# Reshaping a minibinder's interface with a conserved domain protein

The target, a conserved domain protein: MTNRATCRIIETLGSPTTDAAIGCLIGLGHHELADKLAAAEYDRDFWQRSLDKLPRNSELAGADDNDNADPFWAFKYKDVAAGDLAFSNLTAAQKEVNRLSAEVEEIRQQMILQLPLGTYEDHLGL

The starting 92-residue minibinder: MSEKELFKKFFRKFRRRLKERSSSMSSDLIDELVERLYRQLLERYNEDPDGDPAELAREVYREFDNPFLDDYEDEYEETIEEFEEELRRRRR

Predicted complex (target, then binder):
């Protein structure tokens, strides 16, 4: 693998939750990490969409023309248990994405260290 | 203005900052995060009504420890500093 190709992989891994970064991990032989990261991102996206679709009590937020009511702080979701479940699972999925992204960053740093001194900096136009 | 209204004003400012400065969070997620923080501050204040509201707000943010807010501690502190100034003006 050329130094130019290595520098492109290092740059791509800087955004570890992208399809390109997952492809790079597979190409480097990090199949388990790639699979776990893709799964965690899918879970996060699933629970994000679930949260965004839940019916809310936002009607109270704008009911008073003078903004004298307390509409923003009423119960947010008509189904509180469903809201709590989606929020809890979304939070857990994001924690897992963050944990796996730290592992990708460690790989990225080791690849930089194996390049000739100054090589990655030259790639970035420094 | 009641303590509840002061906390609402505080969290409306933080909500606005999050919506202005975040490129990754949906508006609904930001609303949910802010509402949860607000409810936790109300509970904390009911347990310690003699506590300094600004310090209680710092404690609540730290205890909330949500991964979506890892990068927004500075925005929260900016909002707290404005809150402290408002509290000083009201005590005149």
């Amino acid at each position: 693998m050329t130094n130019r190709a290595t520098c492109r992989i290092i740059e791509t891994l800087g955004s570890p939750t992208t399809d390109a970064a997952i492809g790079c991990l597979i190409g480097l032989g990090h199949h388990e990490l790639a699979d776990k990261l893709a799964a965690a991102e899918y879970d996060r996206d699933f629970w994000q969409r679930s949260l965004d679709k839940l019916p809310r009590n936002s009607e109270l937020a704008g009911a008073d023309d003078n903004d004298n009511a307390d509409p923003f702080w009423a119960f947010k979701y008509k189904d509180v248990a469903a809201g709590d479940l989606a929020f809890s699972n979304l939070t857990a999925a994001q924690k897992e994405v963050n944990r796996l992204s730290a592992e990708v960053e460690e790989i990225r740093q080791q690849m930089i260290l194996q390049l000739p001194l100054g090589t990655y900096e030259d790639h970035l136009g420094l | 203005m009641s303590e509840k209204e002061l906390f609402k004003k505080f969290f409306r400012k933080f909500r606005r900052r999050l919506k202005e400065r975040s490129s990754s969070m949906s508006s609904d997620l930001i609303d949910e995060l802010v509402e949860r923080l607000y409810r936790q501050l109300l509970e904390r204040y009911n347990e310690d009504p003699d506590g300094d509201p600004a310090e209680l707000a710092r404690e609540v943010y730290r205890e909330f420890d949500n991964p979506f807010l890892d990068d927004y501690e500075d925005e929260y502190e900016e909002t707290i500093e404005e809150f402290e100034e408002e509290l000083r003006r009201r005590r005149r």

The site combined an aromatic patch on the target (Phe72, Trp73, Phe75, Tyr77) with a helical surface carrying Leu51, Phe87, Leu90, Thr91 and Gln94, bordered by several aspartates. The starting binder met it mainly with helix 2 and a loop running through its Asn66, Pro67 and Phe68. All structures and changes in binding were computed, not measured. Every swap below was made in the binder and judged against the working design, the best one up to that point.

## Trial 1: Phe11Tyr + Phe68Arg

Relative to the starting design, Phe11Tyr + Phe68Arg was predicted to strongly disfavor complex formation. The binder's Phe68 had rested on target Leu90 and Gln94, while Phe11, in helix 1, had no steady contact with the target. The variant could not be placed reliably. Putting a charge against leucine may have been costly, but the added hydroxyl at position 11 could also have disturbed the binder itself.

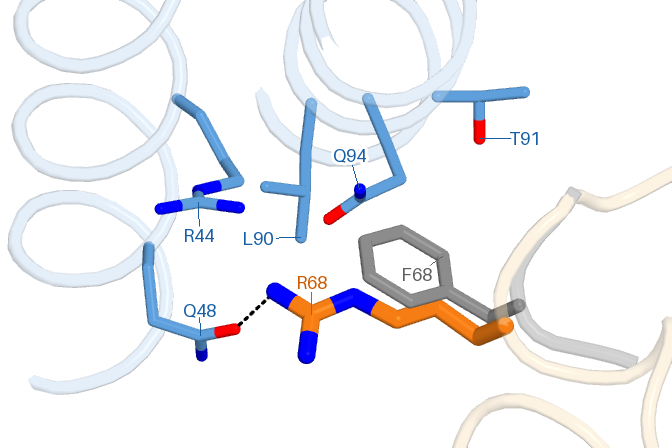
Phe68Arg near target Leu90, Thr91 and Gln94, with the old side chain in gray, the new one in orange and target residues in blue. Throughout, dashed lines are the polar contacts of just the one model drawn; the description keeps to bonds found in a majority of the models.

## Trial 2: Arg12Asn + Arg36Ala

The Arg12Asn + Arg36Ala variant showed reduced predicted binding. Arg36, in the binder's helix 2, had formed a salt bridge with target Asp84 and lain against Phe87, and alanine did neither. Asn12 only grazed the target around Asp67 and Phe72. The loss of Arg36 seemed the likelier cause, and a new salt bridge from binder Glu32 to target Lys76 did not compensate.

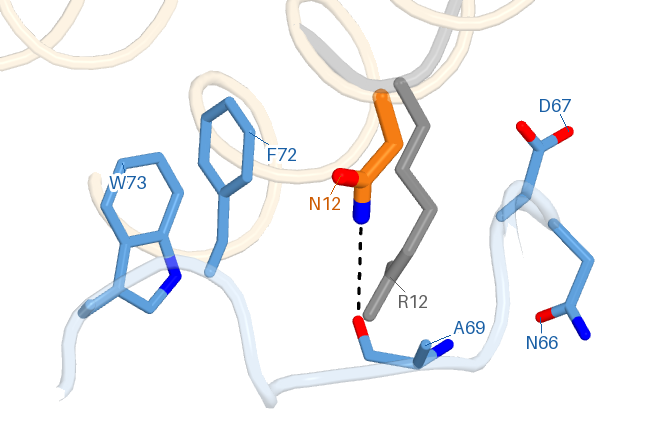
Arg12Asn near target Asn66, Asp67, Ala69, Phe72 and Trp73.

## Trial 3: Phe11Arg + Phe68Met

Between Phe11Arg + Phe68Met and the working design, the predicted advantage lay heavily with the working design. No dependable pose emerged. Methionine kept binder position 68 hydrophobic but lacked the flat ring that had covered target Leu90 and Gln94. With Phe11 changed too, the damage could not be assigned to either position.

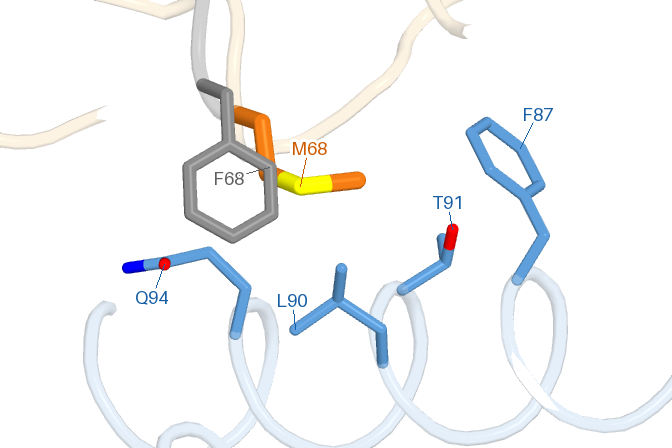
Phe68Met beside target Phe87, Leu90, Thr91 and Gln94.

## Trial 4: Ser26Asp + Pro67Ala

Ser26Asp + Pro67Ala was predicted to leave complex formation essentially unaffected. The binder's Ser26 had hydrogen-bonded to target Gln48 and Asp52, whereas aspartate set a like charge beside Asp52. Ala67 lost proline's contact with target Thr91 but kept Gln94 and Lys95. Its backbone and binder Asp70 both gained hydrogen bonds to target Asn98, so gains and losses may have cancelled. The swaps were not kept.

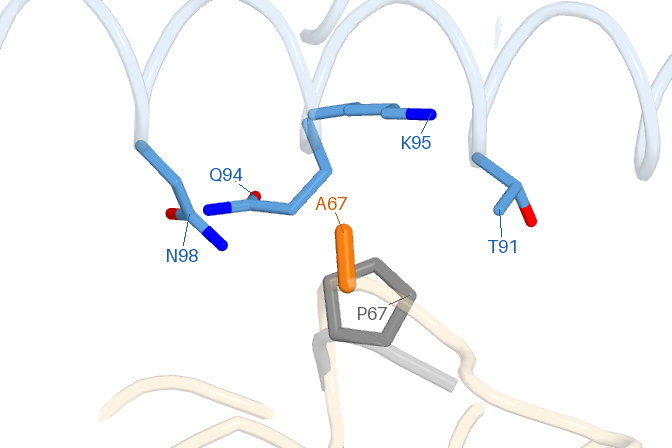
Pro67Ala against target Thr91, Gln94, Lys95 and Asn98.

## Trial 5: Leu29Gly + Phe68Trp

The Leu29Gly + Phe68Trp variant showed sharply reduced binding in the model. The binder's Leu29 had nestled against target Leu51 and Leu90, and Phe68 had also touched Leu90. Glycine removed a side chain and tends to destabilize helices, while tryptophan needs extra room. Either could explain why the complex had no clear arrangement.

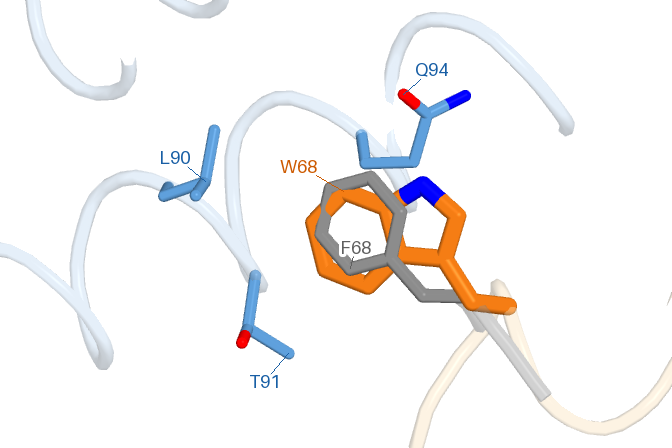
Phe68Trp beside target Leu90, Thr91 and Gln94.

## Trial 6: Arg12Lys + Glu35Met

For Arg12Lys + Glu35Met versus the working design, the predicted advantage went to the variant. Lys12 formed a salt bridge with target Asp67, where arginine had made no lasting contact. Met35 gave up glutamate's contacts with target Trp73 and Lys76 and settled on Phe72, a natural partner for a flexible, nonpolar chain. The binder's Pro67 backbone and Asp70 gained hydrogen bonds to target Asn98, although Ser26 lost its own. Neither swap could be credited alone, and both entered the working design.

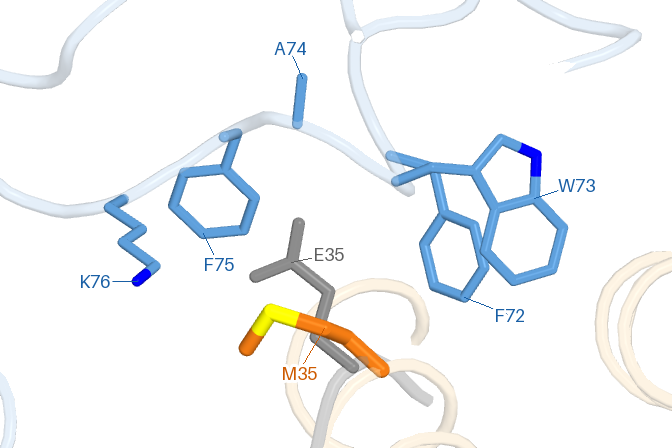
Glu35Met beside target Phe72, Trp73, Phe75 and Lys76.

## Trial 7: Asp31Trp + Asn66Trp

Relative to the new working design, Asp31Trp + Asn66Trp was predicted to strongly disfavor complex formation. The binder's Asp31 had sat against target Phe72, and its Asn66 had hydrogen-bonded to target Thr91. Large indole rings in place of these compact polar groups may have crowded the interface, but the pose was too uncertain to tell.

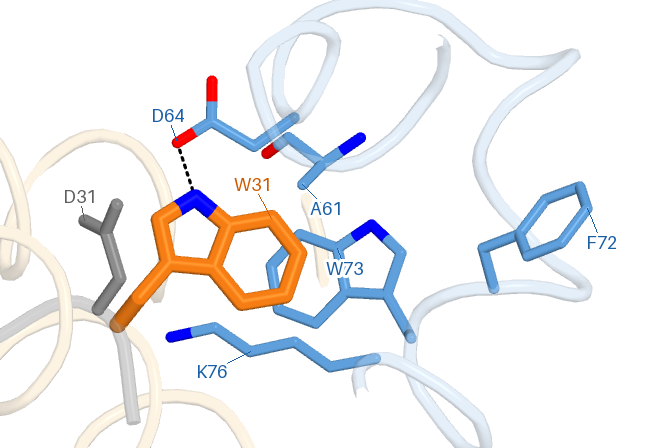
Asp31Trp near target Asp64, Phe72, Trp73 and Lys76.

## Trial 8: Lys12Gln + Asn66Ala

The Lys12Gln + Asn66Ala variant showed much weaker predicted binding. Gln12 leaned on target Trp73 but lost the salt bridge to Asp67. Ala66 could not hydrogen-bond to target Thr91, and the loop's bonds to target Asn98 vanished too, suggesting that the asparagine helped position the loop. New salt bridges, from binder Lys4 to target Asp64 and binder Asp65 to target Lys95, did not rescue the pair.

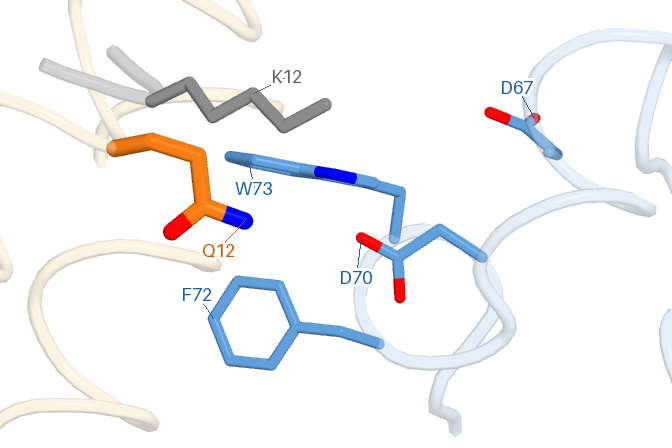
Lys12Gln near target Asp67, Asp70, Phe72 and Trp73.

## Trial 9: Leu29Gln + Pro67Ser

Set against Leu29Gln + Pro67Ser, the working design held a large predicted advantage. The binder's Leu29 had by now only brushed target Gln48 and Leu90, while Pro67 lay on Thr91, Gln94 and Lys95. The variant found no convincing pose. Alanine had been tolerated at position 67, so losing the proline ring seemed an incomplete explanation. The polarity of either new side chain may have mattered.

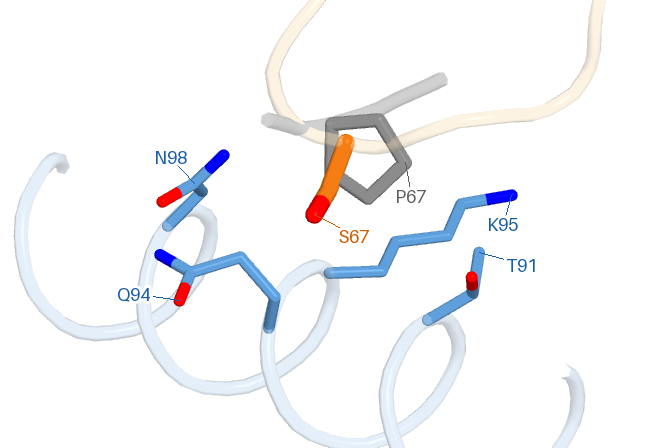
Pro67Ser, with the variant laid onto the earlier design's pose, beside target Thr91, Gln94, Lys95 and Asn98.

## Trial 10: Val34Tyr + Asn66Trp

Val34Tyr + Asn66Trp was predicted to weigh heavily against complex formation, and the binder's placement was again unreliable. Its Val34 had fitted against target Phe72, where tyrosine may have been too bulky. Asn66Trp also removed the side chain that bonded to target Thr91. Its recurrence made that swap a suspect, although it had not been tested alone.

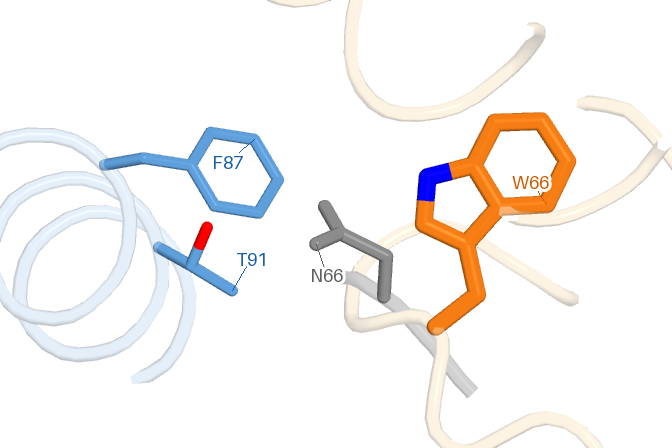
Asn66Trp beside target Phe87 and Thr91.

## Trial 11: Lys8Gln + Leu29His

The Lys8Gln + Leu29His variant showed reduced binding in the prediction. Gln8 stayed on target Trp73, as lysine had, and His29 made closer contact with target Leu51 and Leu90. However, binder Lys12 lost its salt bridge, and binder Glu32 left target Tyr77 and approached the like-charged Asp84. These indirect losses may have outweighed the local packing and a new salt bridge from binder Asp31 to target Lys76.

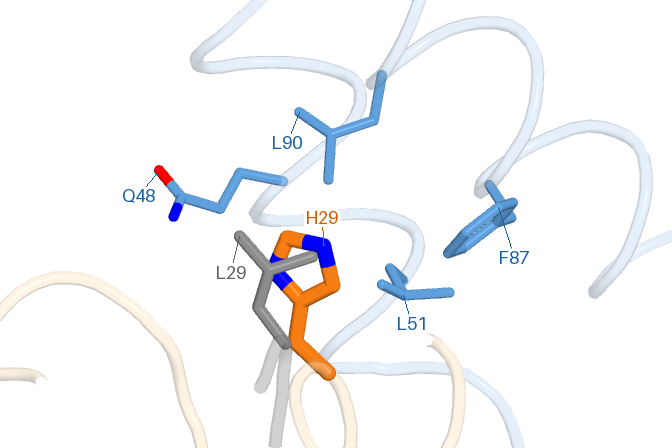
Leu29His among target Gln48, Leu51, Phe87 and Leu90.

## Trial 12: Glu5Asp + Met35Val

Glu5Asp + Met35Val versus the working design was a predicted tie. Asp5, in helix 1, picked up a hydrogen bond to target Asn68. Val35 kept the contact with target Phe72 and added Phe75, so this patch appeared to accept more than one side-chain shape. The extra contacts brought no clear benefit, and neither swap was retained.

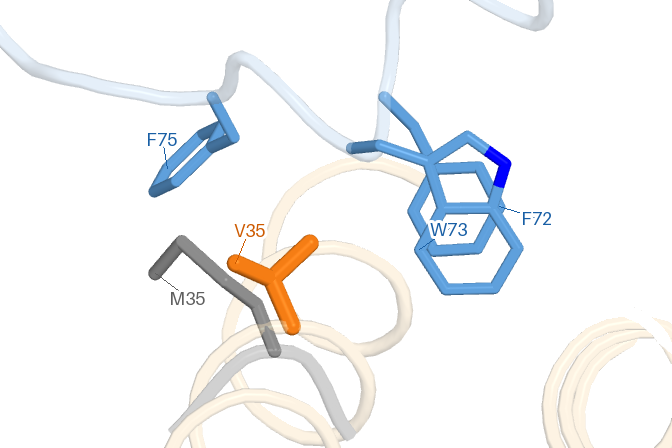
Met35Val against target Phe72, Trp73 and Phe75.

## Trial 13: Lys8Met + Arg15Ile

Relative to the working design, Lys8Met + Arg15Ile was predicted to greatly disfavor complex formation. The binder's Lys8 had lain on target Trp73, and Arg15 had both bridged to target Asp70 and touched Phe72. No trustworthy pose remained. Long basic side chains can cover aromatic rings while complementing nearby acids, and stripping these charges from helix 1 plausibly spoiled that match.

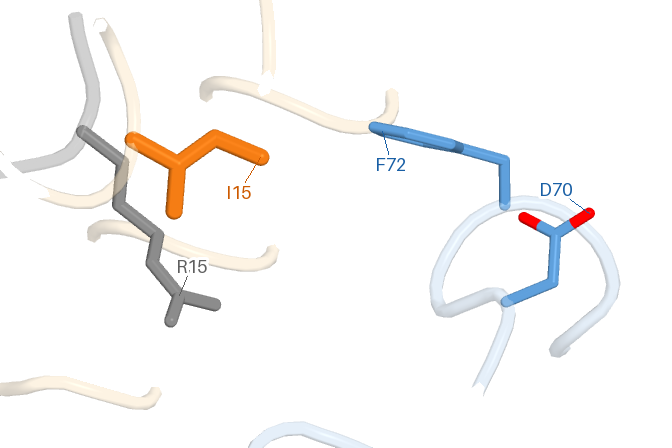
Arg15Ile beside target Asp70 and Phe72.

## Trial 14: Glu5Leu + Asp70Ser

The Glu5Leu + Asp70Ser variant showed essentially unchanged predicted binding. Binder position 5 stayed clear of the target. Ser70 only skimmed target Asn98, to which aspartate had hydrogen-bonded, and binder Asn66 lost its bond to Thr91, while binder Glu32 gained contact with Phe75. Neither hydrogen bond therefore looked indispensable. The working design stayed as it was.

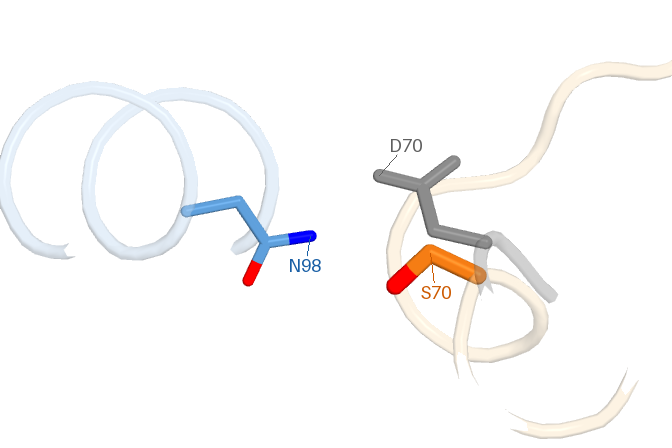
Binder Asp70Ser beside target Asn98.

## Trial 15: Tyr38Phe + Asp70Glu

Comparing Tyr38Phe + Asp70Glu with the working design gave the variant the predicted advantage. Phe38, in helix 2, sat on target Trp73 as tyrosine had, and Glu70 preserved the hydrogen bond to target Asn98. Shedding a hydroxyl or lengthening the acid might have eased the fit, but the unchanged contacts did not explain the gain. Both swaps were carried forward.

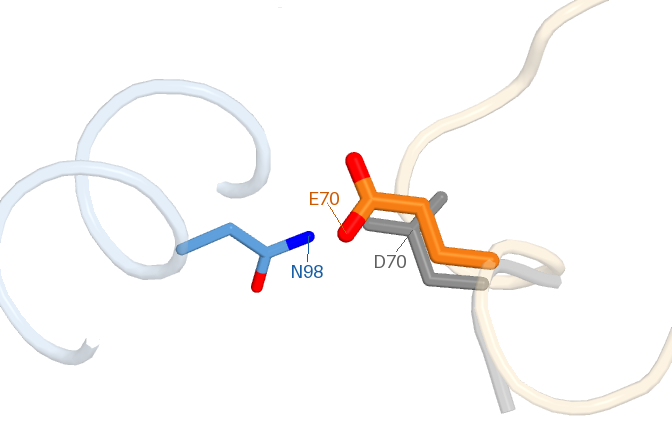
Binder Asp70Glu beside target Asn98.

## Trial 16: Glu32Ile + Val34Ala

Glu32Ile + Val34Ala was predicted to make complex formation far less favorable. The binder's Glu32 had lain among target Phe75, Tyr77 and Phe87, hydrogen-bonding to Tyr77. Isoleucine touched Leu51, Tyr77 and Phe87 but could not make that bond, and Ala34 no longer reached target Phe72. Added hydrophobicity at one position apparently could not repay these losses.

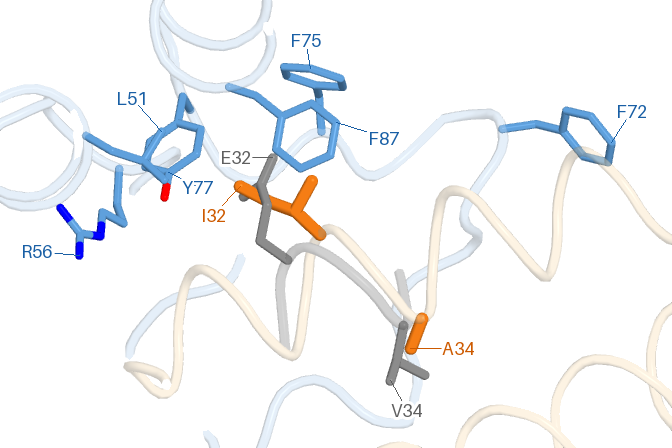
Glu32Ile and Val34Ala near target Leu51, Phe72, Phe75, Tyr77 and Phe87.

## Trial 17: Ser23Arg + Asp28Ser

The Ser23Arg + Asp28Ser variant showed about the same modelled binding. Binder loop position 23 did not engage the target with either residue. Ser28 removed a like charge beside target Asp52 but made only glancing contact with it and Arg56. Relieving that repulsion was apparently not enough here, and the pair was not kept.

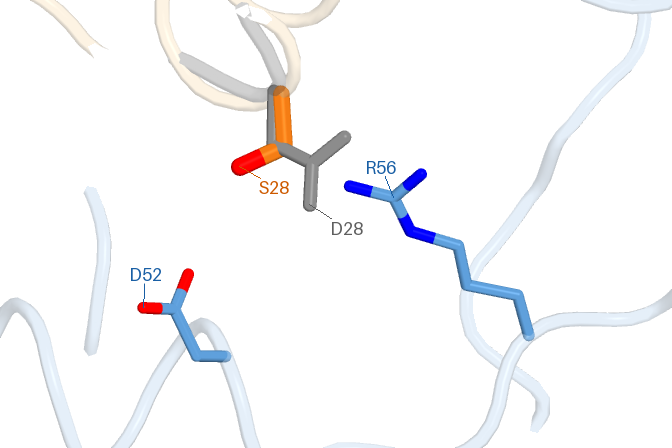
Asp28Ser near target Asp52 and Arg56.

## Trial 18: Asp28Asn + Met35Arg

Between Asp28Asn + Met35Arg and the working design, the predicted advantage belonged to the variant. Asn28 turned the repulsion with target Asp52 into a hydrogen bond, which serine had not achieved. Arg35 kept methionine's contact with target Phe72, added Phe75 and hydrogen-bonded to the Phe72 backbone, something neither methionine nor valine could do with its side chain. Binder Phe68 also gained contact with target Arg44. Either swap could have driven the gain, and both joined the working design.

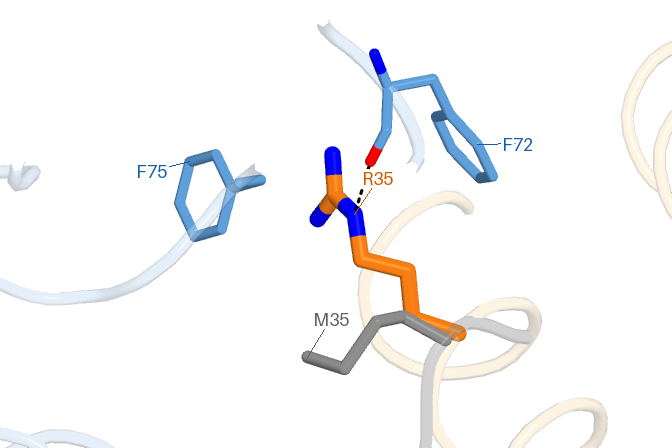
Met35Arg against target Phe72 and Phe75.

## Trial 19: Glu5Lys + Glu20Arg

Relative to the working design, Glu5Lys + Glu20Arg was predicted to leave complex formation much as it was. The binder's Glu5 had sat near the like-charged target Asp67, but lysine merely grazed that residue and formed no salt bridge. Position 20, also in helix 1, remained out of contact. Neither swap was adopted.

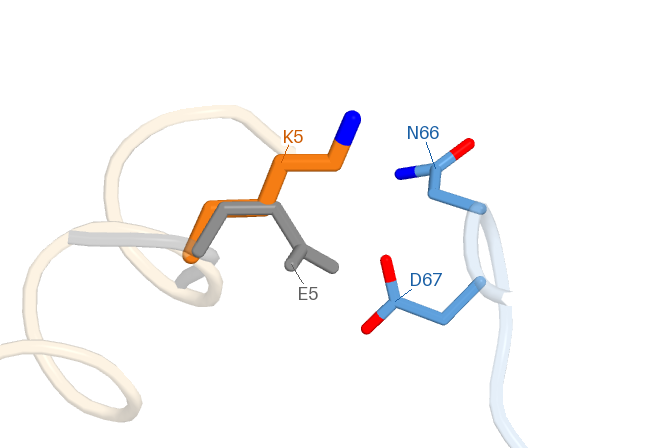
Glu5Lys near target Asn66 and Asp67.

## What the target wants from a binder

The best design overall came from trial 18: MSEKELFKKFFKKFRRRLKERSSSMSSNLIDELVRRLFRQLLERYNEDPDGDPAELAREVYREFDNPFLEDYEDEYEETIEEFEEELRRRRR

It differed from the start by Arg12Lys + Asp28Asn + Glu35Arg + Tyr38Phe + Asp70Glu. Its predicted binding was far better, and its interface was modelled with confidence.

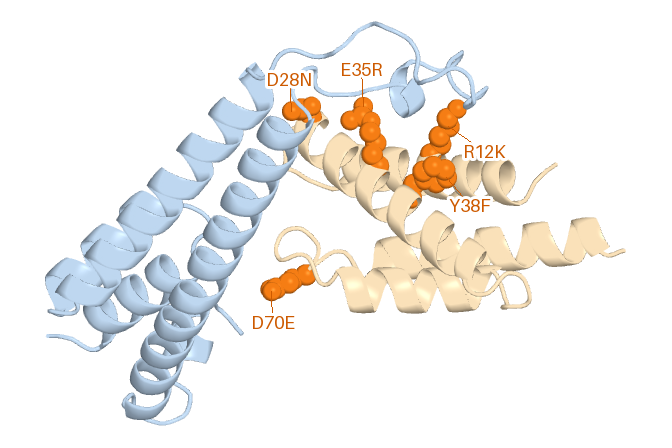
The final complex, with the target in pale blue, the binder in pale orange and the side chains that differ from the start as orange spheres.

The predictions favored covering target Phe72 and Trp73 from both binder helices. Helix 1 supplied long basic side chains at positions 8, 12 and 15, with Lys12 finally bridging to target Asp70. Helix 2 supplied compact Asp31 and Val34, aromatic Phe38, and Arg35, which combined packing with a bond to the target backbone.

Around target Phe87, they favored hydrophobic Leu33 flanked by residues that both packed and made polar contacts: Glu32 with target Tyr77, and Arg36 with target Asp84. Opposite target Asp52, they favored a neutral hydrogen-bond donor, Asn28. In the binder's loop, the favored arrangement was Asn66 at target Thr91, a small nonpolar residue at 67, Phe68 on target Leu90 and Gln94, and Glu70 at target Asn98.

Because swaps came in pairs, the warnings apply to combinations. The predictions went against those that replaced binder Phe11, Leu29, Asn66 or Phe68, resized Val34, put tryptophan at 31, or removed the charge at 8, 12, 15, 32 or 36. Pairs that changed the peripheral positions 5, 20 and 23 offered no predicted gain.